The starting design is a 66-residue minibinder that lays a helix and several strands against a mostly helical surface of its target, ATPase inhibitor subunit zeta from Skermanella.

Target: MYPSTERQNGIEAQFSLGQQLLFRAQVRRARRLAAWAAGKRRLTPSQASEYADVLVGLQMEPRGNRLIVDRVYLDLVRDGLDMPRALVEREAEHLLTLAEAEIGEAGAPAPRHALA

Starting design: MKYYLLFLRVNGRFYPILIEATDEQAEEIKEKYRKRGIRVTSRVFDKEVAHEVLEELLEAKGISLQ

The binder's Phe7, Phe14, Phe45, Val53 and Leu57 cover a nonpolar patch that includes target Phe23, Val27 and Met60. Glutamates on its second helix face target Arg24, Arg28 and Arg31, while its basic residues meet target Glu50, Asp53 and Glu61.

All structures and binding changes here are computed, and none is confirmed by measurement. Each round mutates the parent, meaning the best binder so far.

## Round 1

In the parent, Arg9 forms a salt bridge with target Glu61 and a hydrogen bond to the backbone of target Gly57, while Phe45 rests on target Gln20 and Phe23. Does p.Arg9Trp + p.Phe45Tyr leave predicted binding unchanged?

No, predicted binding drops sharply. No reliable pose emerges, so the lost salt bridge is only a possible cause.

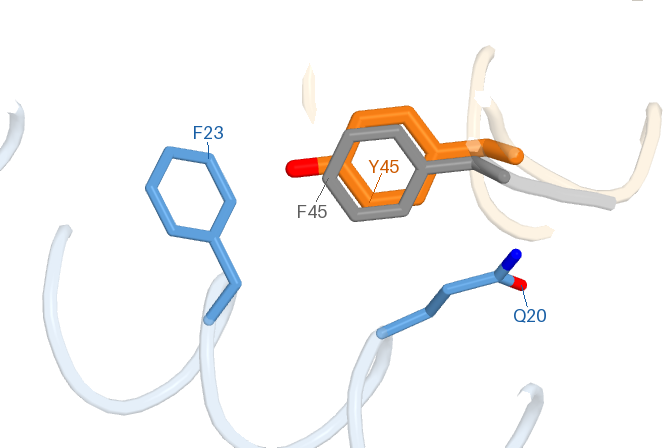
The p.Phe45Tyr site beside target Gln20 and Phe23, with the old side chain gray, the new one orange and target residues blue. These views use one predicted model apiece and draw its polar contacts as dashes; the text goes by what most predictions agree on, which may be fewer bonds.

## Round 2

Binder Arg9 pairs with target Glu61, and Phe14, on the second strand, covers target Val56, Gly57 and Met60. Is the p.Arg9Lys + p.Phe14Val variant predicted to be a stronger binder?

No, it is expected to bind about as well, and the parent stays. Lysine keeps the salt bridge and valine still reaches target Gly57 and Met60, which may be enough.

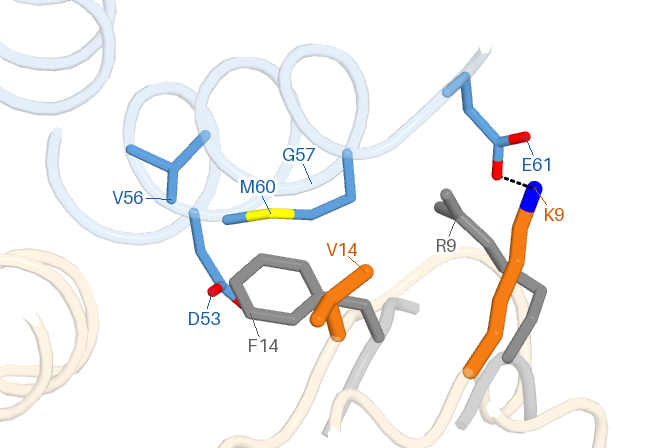
The p.Arg9Lys + p.Phe14Val sites with target Asp53, Val56, Gly57, Met60 and Glu61.

## Round 3

Binder Phe7 lies against target Phe23 and Met60, and binder Lys61 pairs with target Asp53. Does p.Phe7Tyr + p.Lys61Gln strengthen or weaken the modelled complex?

It weakens it greatly in the prediction. Tyrosine keeps only target Met60, and glutamine replaces the salt bridge with a hydrogen bond. Either a hydroxyl in a nonpolar patch or the missing charge could be responsible.

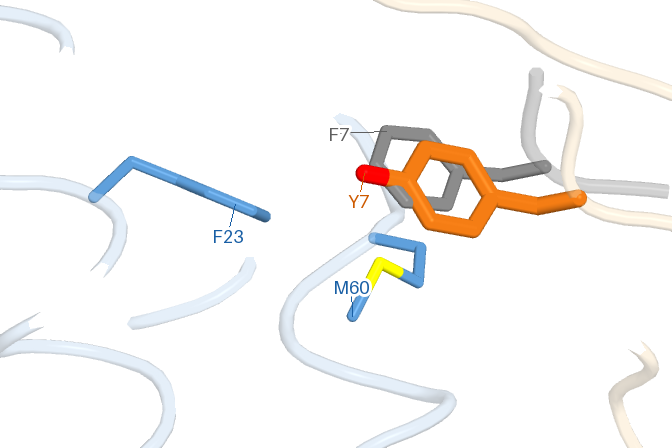
The p.Phe7Tyr site with target Phe23 and Met60.

## Round 4

Binder Phe45 touches target Gln20 and Phe23, while binder Glu56 bridges target Arg24, Arg28 and Arg31. Does p.Phe45Tyr + p.Glu56Ile leave computed binding unchanged?

No, computed binding goes down. The binder shifts, tyrosine finds no lasting contact, and isoleucine leans on target Phe23, Arg24 and Val27. That packing probably cannot replace three salt bridges, though tyrosine may share the blame.

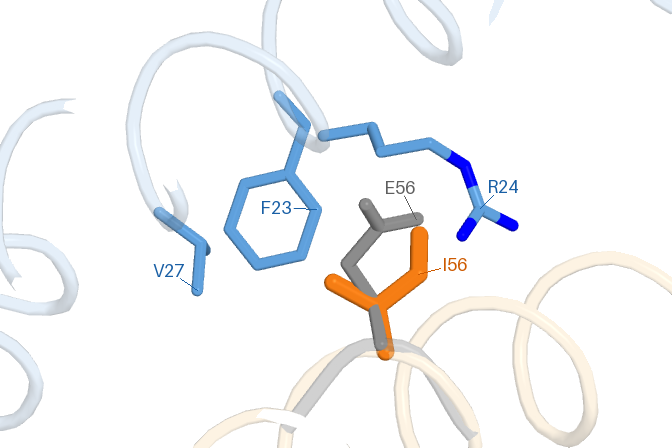
The p.Glu56Ile site with target Phe23, Arg24 and Val27, the parent overlaid on the new pose.

## Round 5

Arg39, in a binder loop, pairs with target Glu61, and binder Val53 sits against target Phe23 and Arg24. Is the p.Arg39His + p.Val53Trp variant predicted to bind more strongly?

No, it is predicted to be far weaker, and it cannot be placed with confidence. Tryptophan may be too bulky for the valine's space, and a mostly neutral histidine would pair poorly with glutamate.

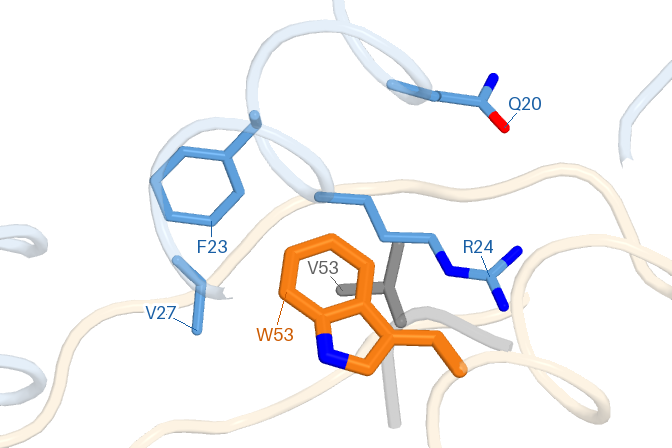
The p.Val53Trp site with target Gln20, Phe23, Arg24 and Val27.

## Round 6

On the binder's second helix, Glu56 engages the three target arginines and Leu57 touches target Val27 and Met60. Does p.Glu56Asp + p.Leu57Val strengthen or weaken the modelled complex?

It does neither in the model, so the parent stays. Aspartate holds target Arg28 and Arg31, and valine settles on target Val56. Preserving the charge and the nonpolar character seems to make the shorter pair tolerable.

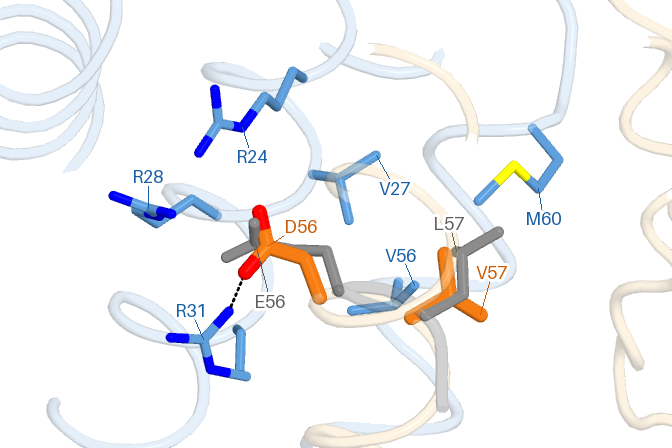
The p.Glu56Asp + p.Leu57Val sites with target Arg24, Val27, Arg28, Arg31, Val56 and Met60.

## Round 7

Binder Phe45 lies on target Gln20 and Phe23, and the backbone of its neighbour Asp46 hydrogen-bonds to that glutamine. Does p.Phe45Arg + p.Asp46Ser leave predicted binding unchanged?

No, predicted binding falls steeply, with no dependable pose to inspect. A charge where an aromatic ring packs is a plausible cause, but serine may contribute.

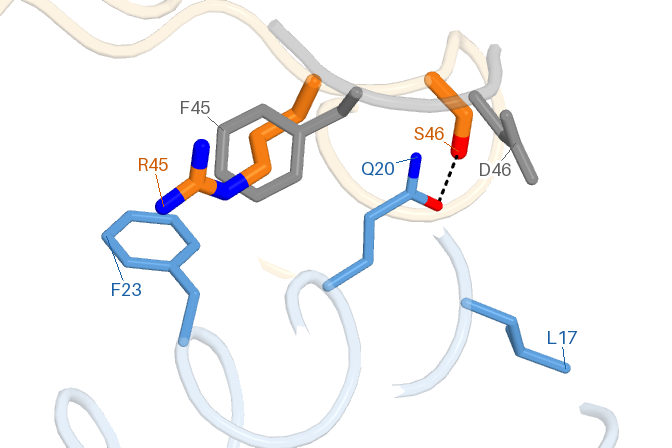
The p.Phe45Arg + p.Asp46Ser sites with target Leu17, Gln20 and Phe23.

## Round 8

Binder Phe14 covers target Val56, Gly57 and Met60, and binder Leu57 meets target Val27 and Met60. Is the p.Phe14Val + p.Leu57Val variant expected to be a stronger binder?

Yes, it is predicted to be stronger and becomes the parent. Binder Val14 touches target Gly57, and binder Val57 touches target Val56. Each mutation has appeared in a neutral pair, so the smaller side chains may fit better together, but the contacts do not explain the gain.

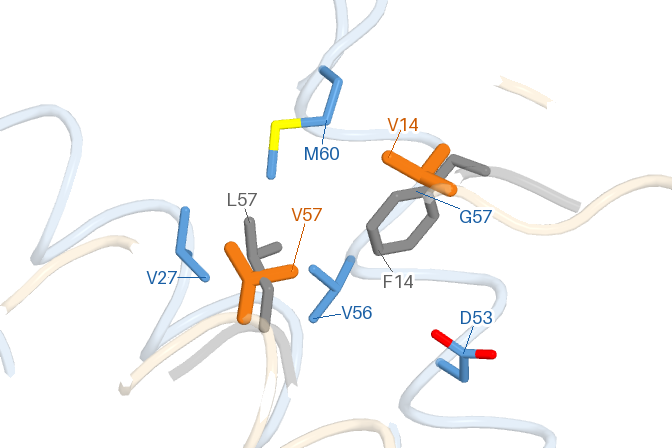
The p.Phe14Val + p.Leu57Val sites with target Val27, Asp53, Val56, Gly57 and Met60.

## Round 9

Binder Ser42 only grazes target Glu12, while binder Glu52 lies along target Arg24 in a salt bridge. Does p.Ser42Asp + p.Glu52Thr strengthen or weaken the computed complex?

It is predicted to do neither, and the parent stays. Aspartate makes no lasting contact, and threonine still rests on target Arg24, suggesting that this salt bridge is dispensable.

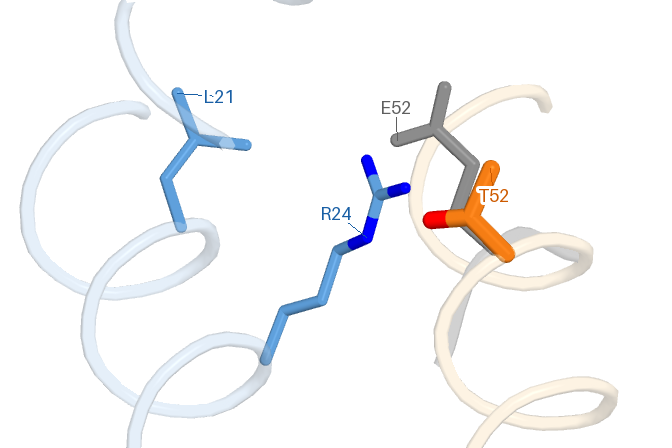
The p.Glu52Thr site with target Leu21 and Arg24.

## Round 10

In this parent, Arg9 pairs with target Glu61 and Val44 touches target Gln14. Does p.Arg9Tyr + p.Val44Asn leave modelled binding unchanged?

No, modelled binding goes down. Tyrosine lies against target Glu61 with no charge to offer, and asparagine just brushes target Gln20. Alongside the tryptophan and lysine variants, this suggests that binder position 9 prefers a positive charge.

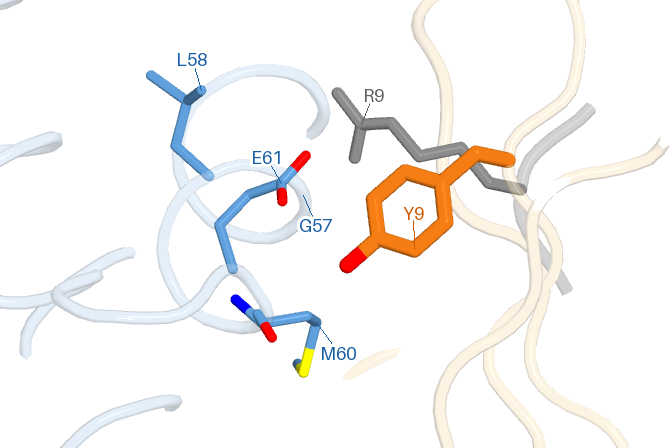
The p.Arg9Tyr site with target Gly57, Leu58, Met60 and Glu61.

## Round 11

Binder Asp46 hydrogen-bonds to target Gln14 and, through its backbone, to target Gln20, while binder Glu59 rests on target Arg31. Is the p.Asp46Glu + p.Glu59Ala variant a stronger binder in the model?

Yes, it is computed to be stronger, and both mutations carry forward. Glutamate keeps both hydrogen bonds, and alanine hardly reaches target Arg31. Elsewhere, binder Arg9 bonds to the backbone of target Met60, and binder Asp23 and Glu27 meet target Ile11 and Gly10. The gain may come from these indirect contacts.

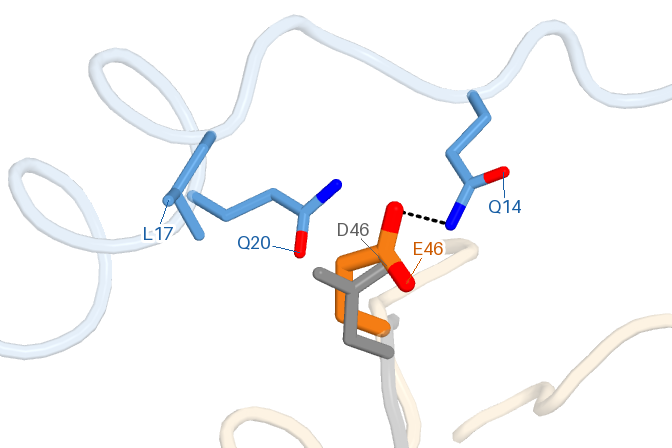
The p.Asp46Glu site with target Gln14, Leu17 and Gln20.

## Round 12

Ile17, on the binder's second strand, has no regular contact with the target. Binder Glu56 lies against target Val27, Arg28 and Arg31, pairing with both arginines. Does p.Ile17Leu + p.Glu56Asp strengthen or weaken the modelled complex?

It is predicted to weaken it. Leucine also stays clear of the target, while aspartate pairs with all three target arginines but loses the packing. Binder Asp23 and Glu27 lose their new contacts too. The cost could lie in reduced packing or in leucine's effect on the binder's fold.

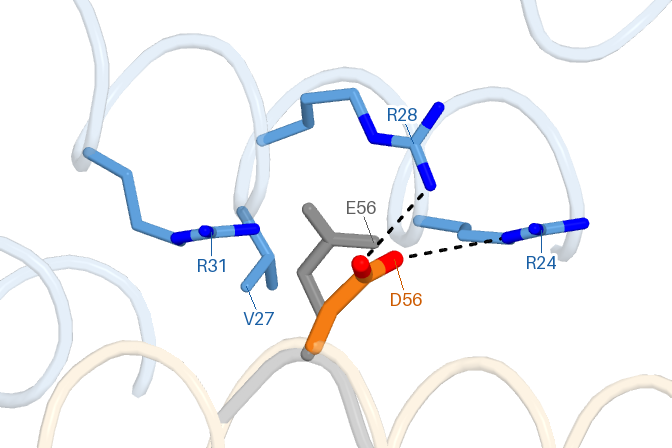
The p.Glu56Asp site with target Arg24, Val27, Arg28 and Arg31.

## Round 13

In the binder's loops, Arg39 pairs with target Glu61 and Glu46 hydrogen-bonds to target Gln14 and Gln20. Does p.Arg39Lys + p.Glu46Pro leave predicted binding unchanged?

No, predicted binding drops a long way, and the pose is uncertain. Lysine preserves the charge, so proline is the likelier culprit: it restricts the backbone and has no amide hydrogen to donate.

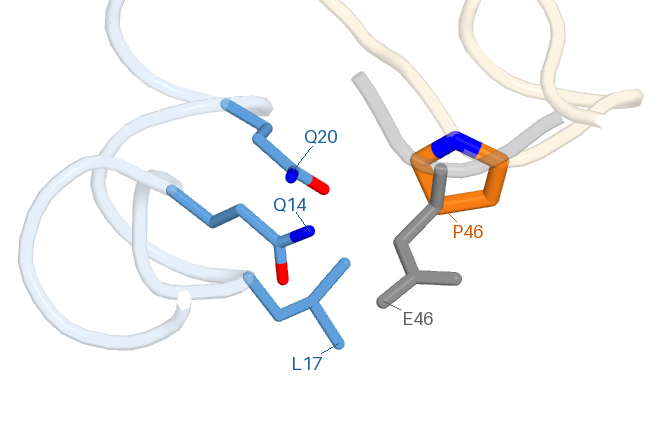
The p.Glu46Pro site with target Gln14, Leu17 and Gln20.

## Round 14

The parent's Val14 touches target Gly57 and Met60, and its Phe45 touches target Gln20 and Phe23. Is the p.Val14Tyr + p.Phe45Val variant predicted to be a stronger binder?

No, it is expected to be much weaker. Tyrosine adds a hydrogen bond to target Glu61, but valine misses target Phe23, and binder Arg9 loses its bond to target Met60. Every variant lacking binder Phe45 fares worse, which points to that ring without isolating it.

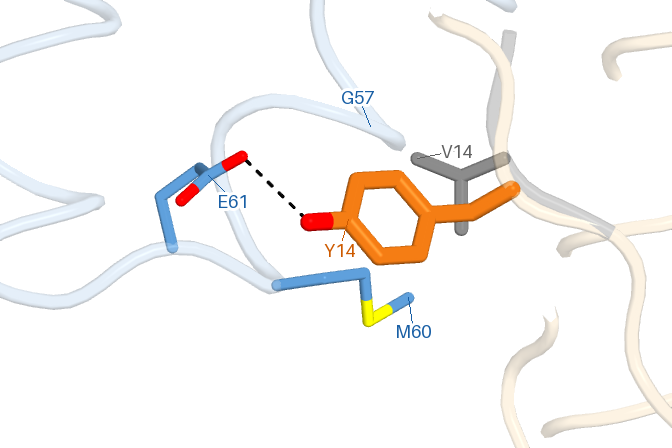
The p.Val14Tyr site with target Gly57, Met60 and Glu61.

## Round 15

Binder Glu52 pairs with target Arg24, and binder Ala60 nestles among target Arg31, Ala52 and Val56. Does p.Glu52Arg + p.Ala60Ile strengthen or weaken the computed complex?

It weakens it severely in the model. The binder moves, the new arginine sits beside target Arg24, and isoleucine has no stable contact. Charge repulsion and crowding of a tight spot are both plausible.

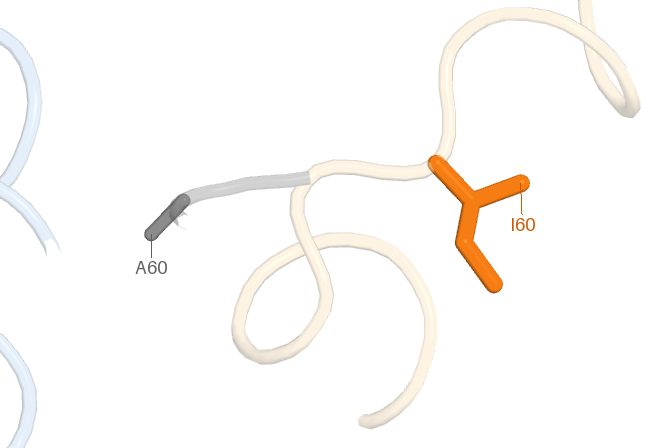
The p.Ala60Ile site, the parent overlaid on the new pose, with no target residue near enough to draw.

## Round 16

Binder Glu52 pairs with target Arg24, while binder Glu56 touches target Val27 and pairs with target Arg28 and Arg31. Does p.Glu52Gly + p.Glu56Asp leave predicted binding unchanged?

No, predicted binding goes up, and both mutations are kept. The glycine backbone hydrogen-bonds to target Arg24, and aspartate bridges all three target arginines while resting on Arg28. The same aspartate appears in a neutral pair and a losing one, so its value probably depends on the accompanying mutation.

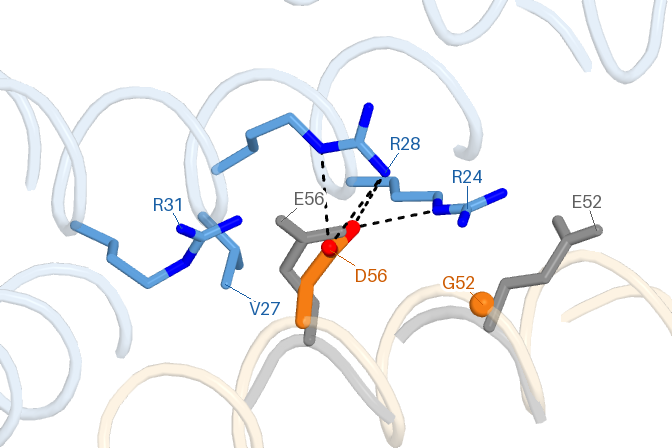
The p.Glu52Gly + p.Glu56Asp sites with target Arg24, Val27, Arg28 and Arg31.

## The resulting design

The best design is p.Phe14Val + p.Asp46Glu + p.Glu52Gly + p.Glu56Asp + p.Leu57Val + p.Glu59Ala. It has a confidently modelled interface and is predicted to bind far better than the start.

Final design: MKYYLLFLRVNGRVYPILIEATDEQAEEIKEKYRKRGIRVTSRVFEKEVAHGVLEDVLAAKGISLQ

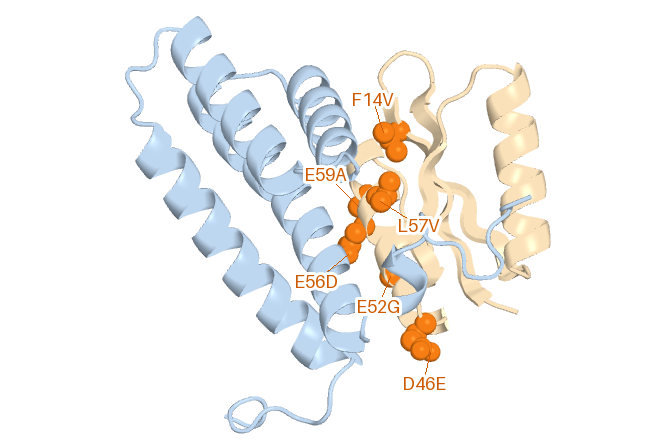
The final complex, with the target pale blue, the binder pale orange and side chains that differ from the start as orange spheres.

Because the mutations come in pairs, each position's preference is an inference. Over the target's nonpolar patch, the predictions favor keeping binder Phe7, Phe45 and Val53, with valines together at 14 and 57 and a small alanine at 60. They favor an acid at binder position 56 facing the target's three arginines, and an acid at 46 with its backbone bonded to target Gln20. They also favor retaining binder Arg9, Arg13, Arg39 and Lys61 opposite target Glu50, Asp53 and Glu61, while binder positions 52 and 59 can be small and uncharged.

The binder changes they disfavor are replacing Phe45, removing the charge at 9, 39, 56 or 61, adding bulk at 53 or 60, and placing tyrosine at 7, proline at 46 or a positive charge at 52.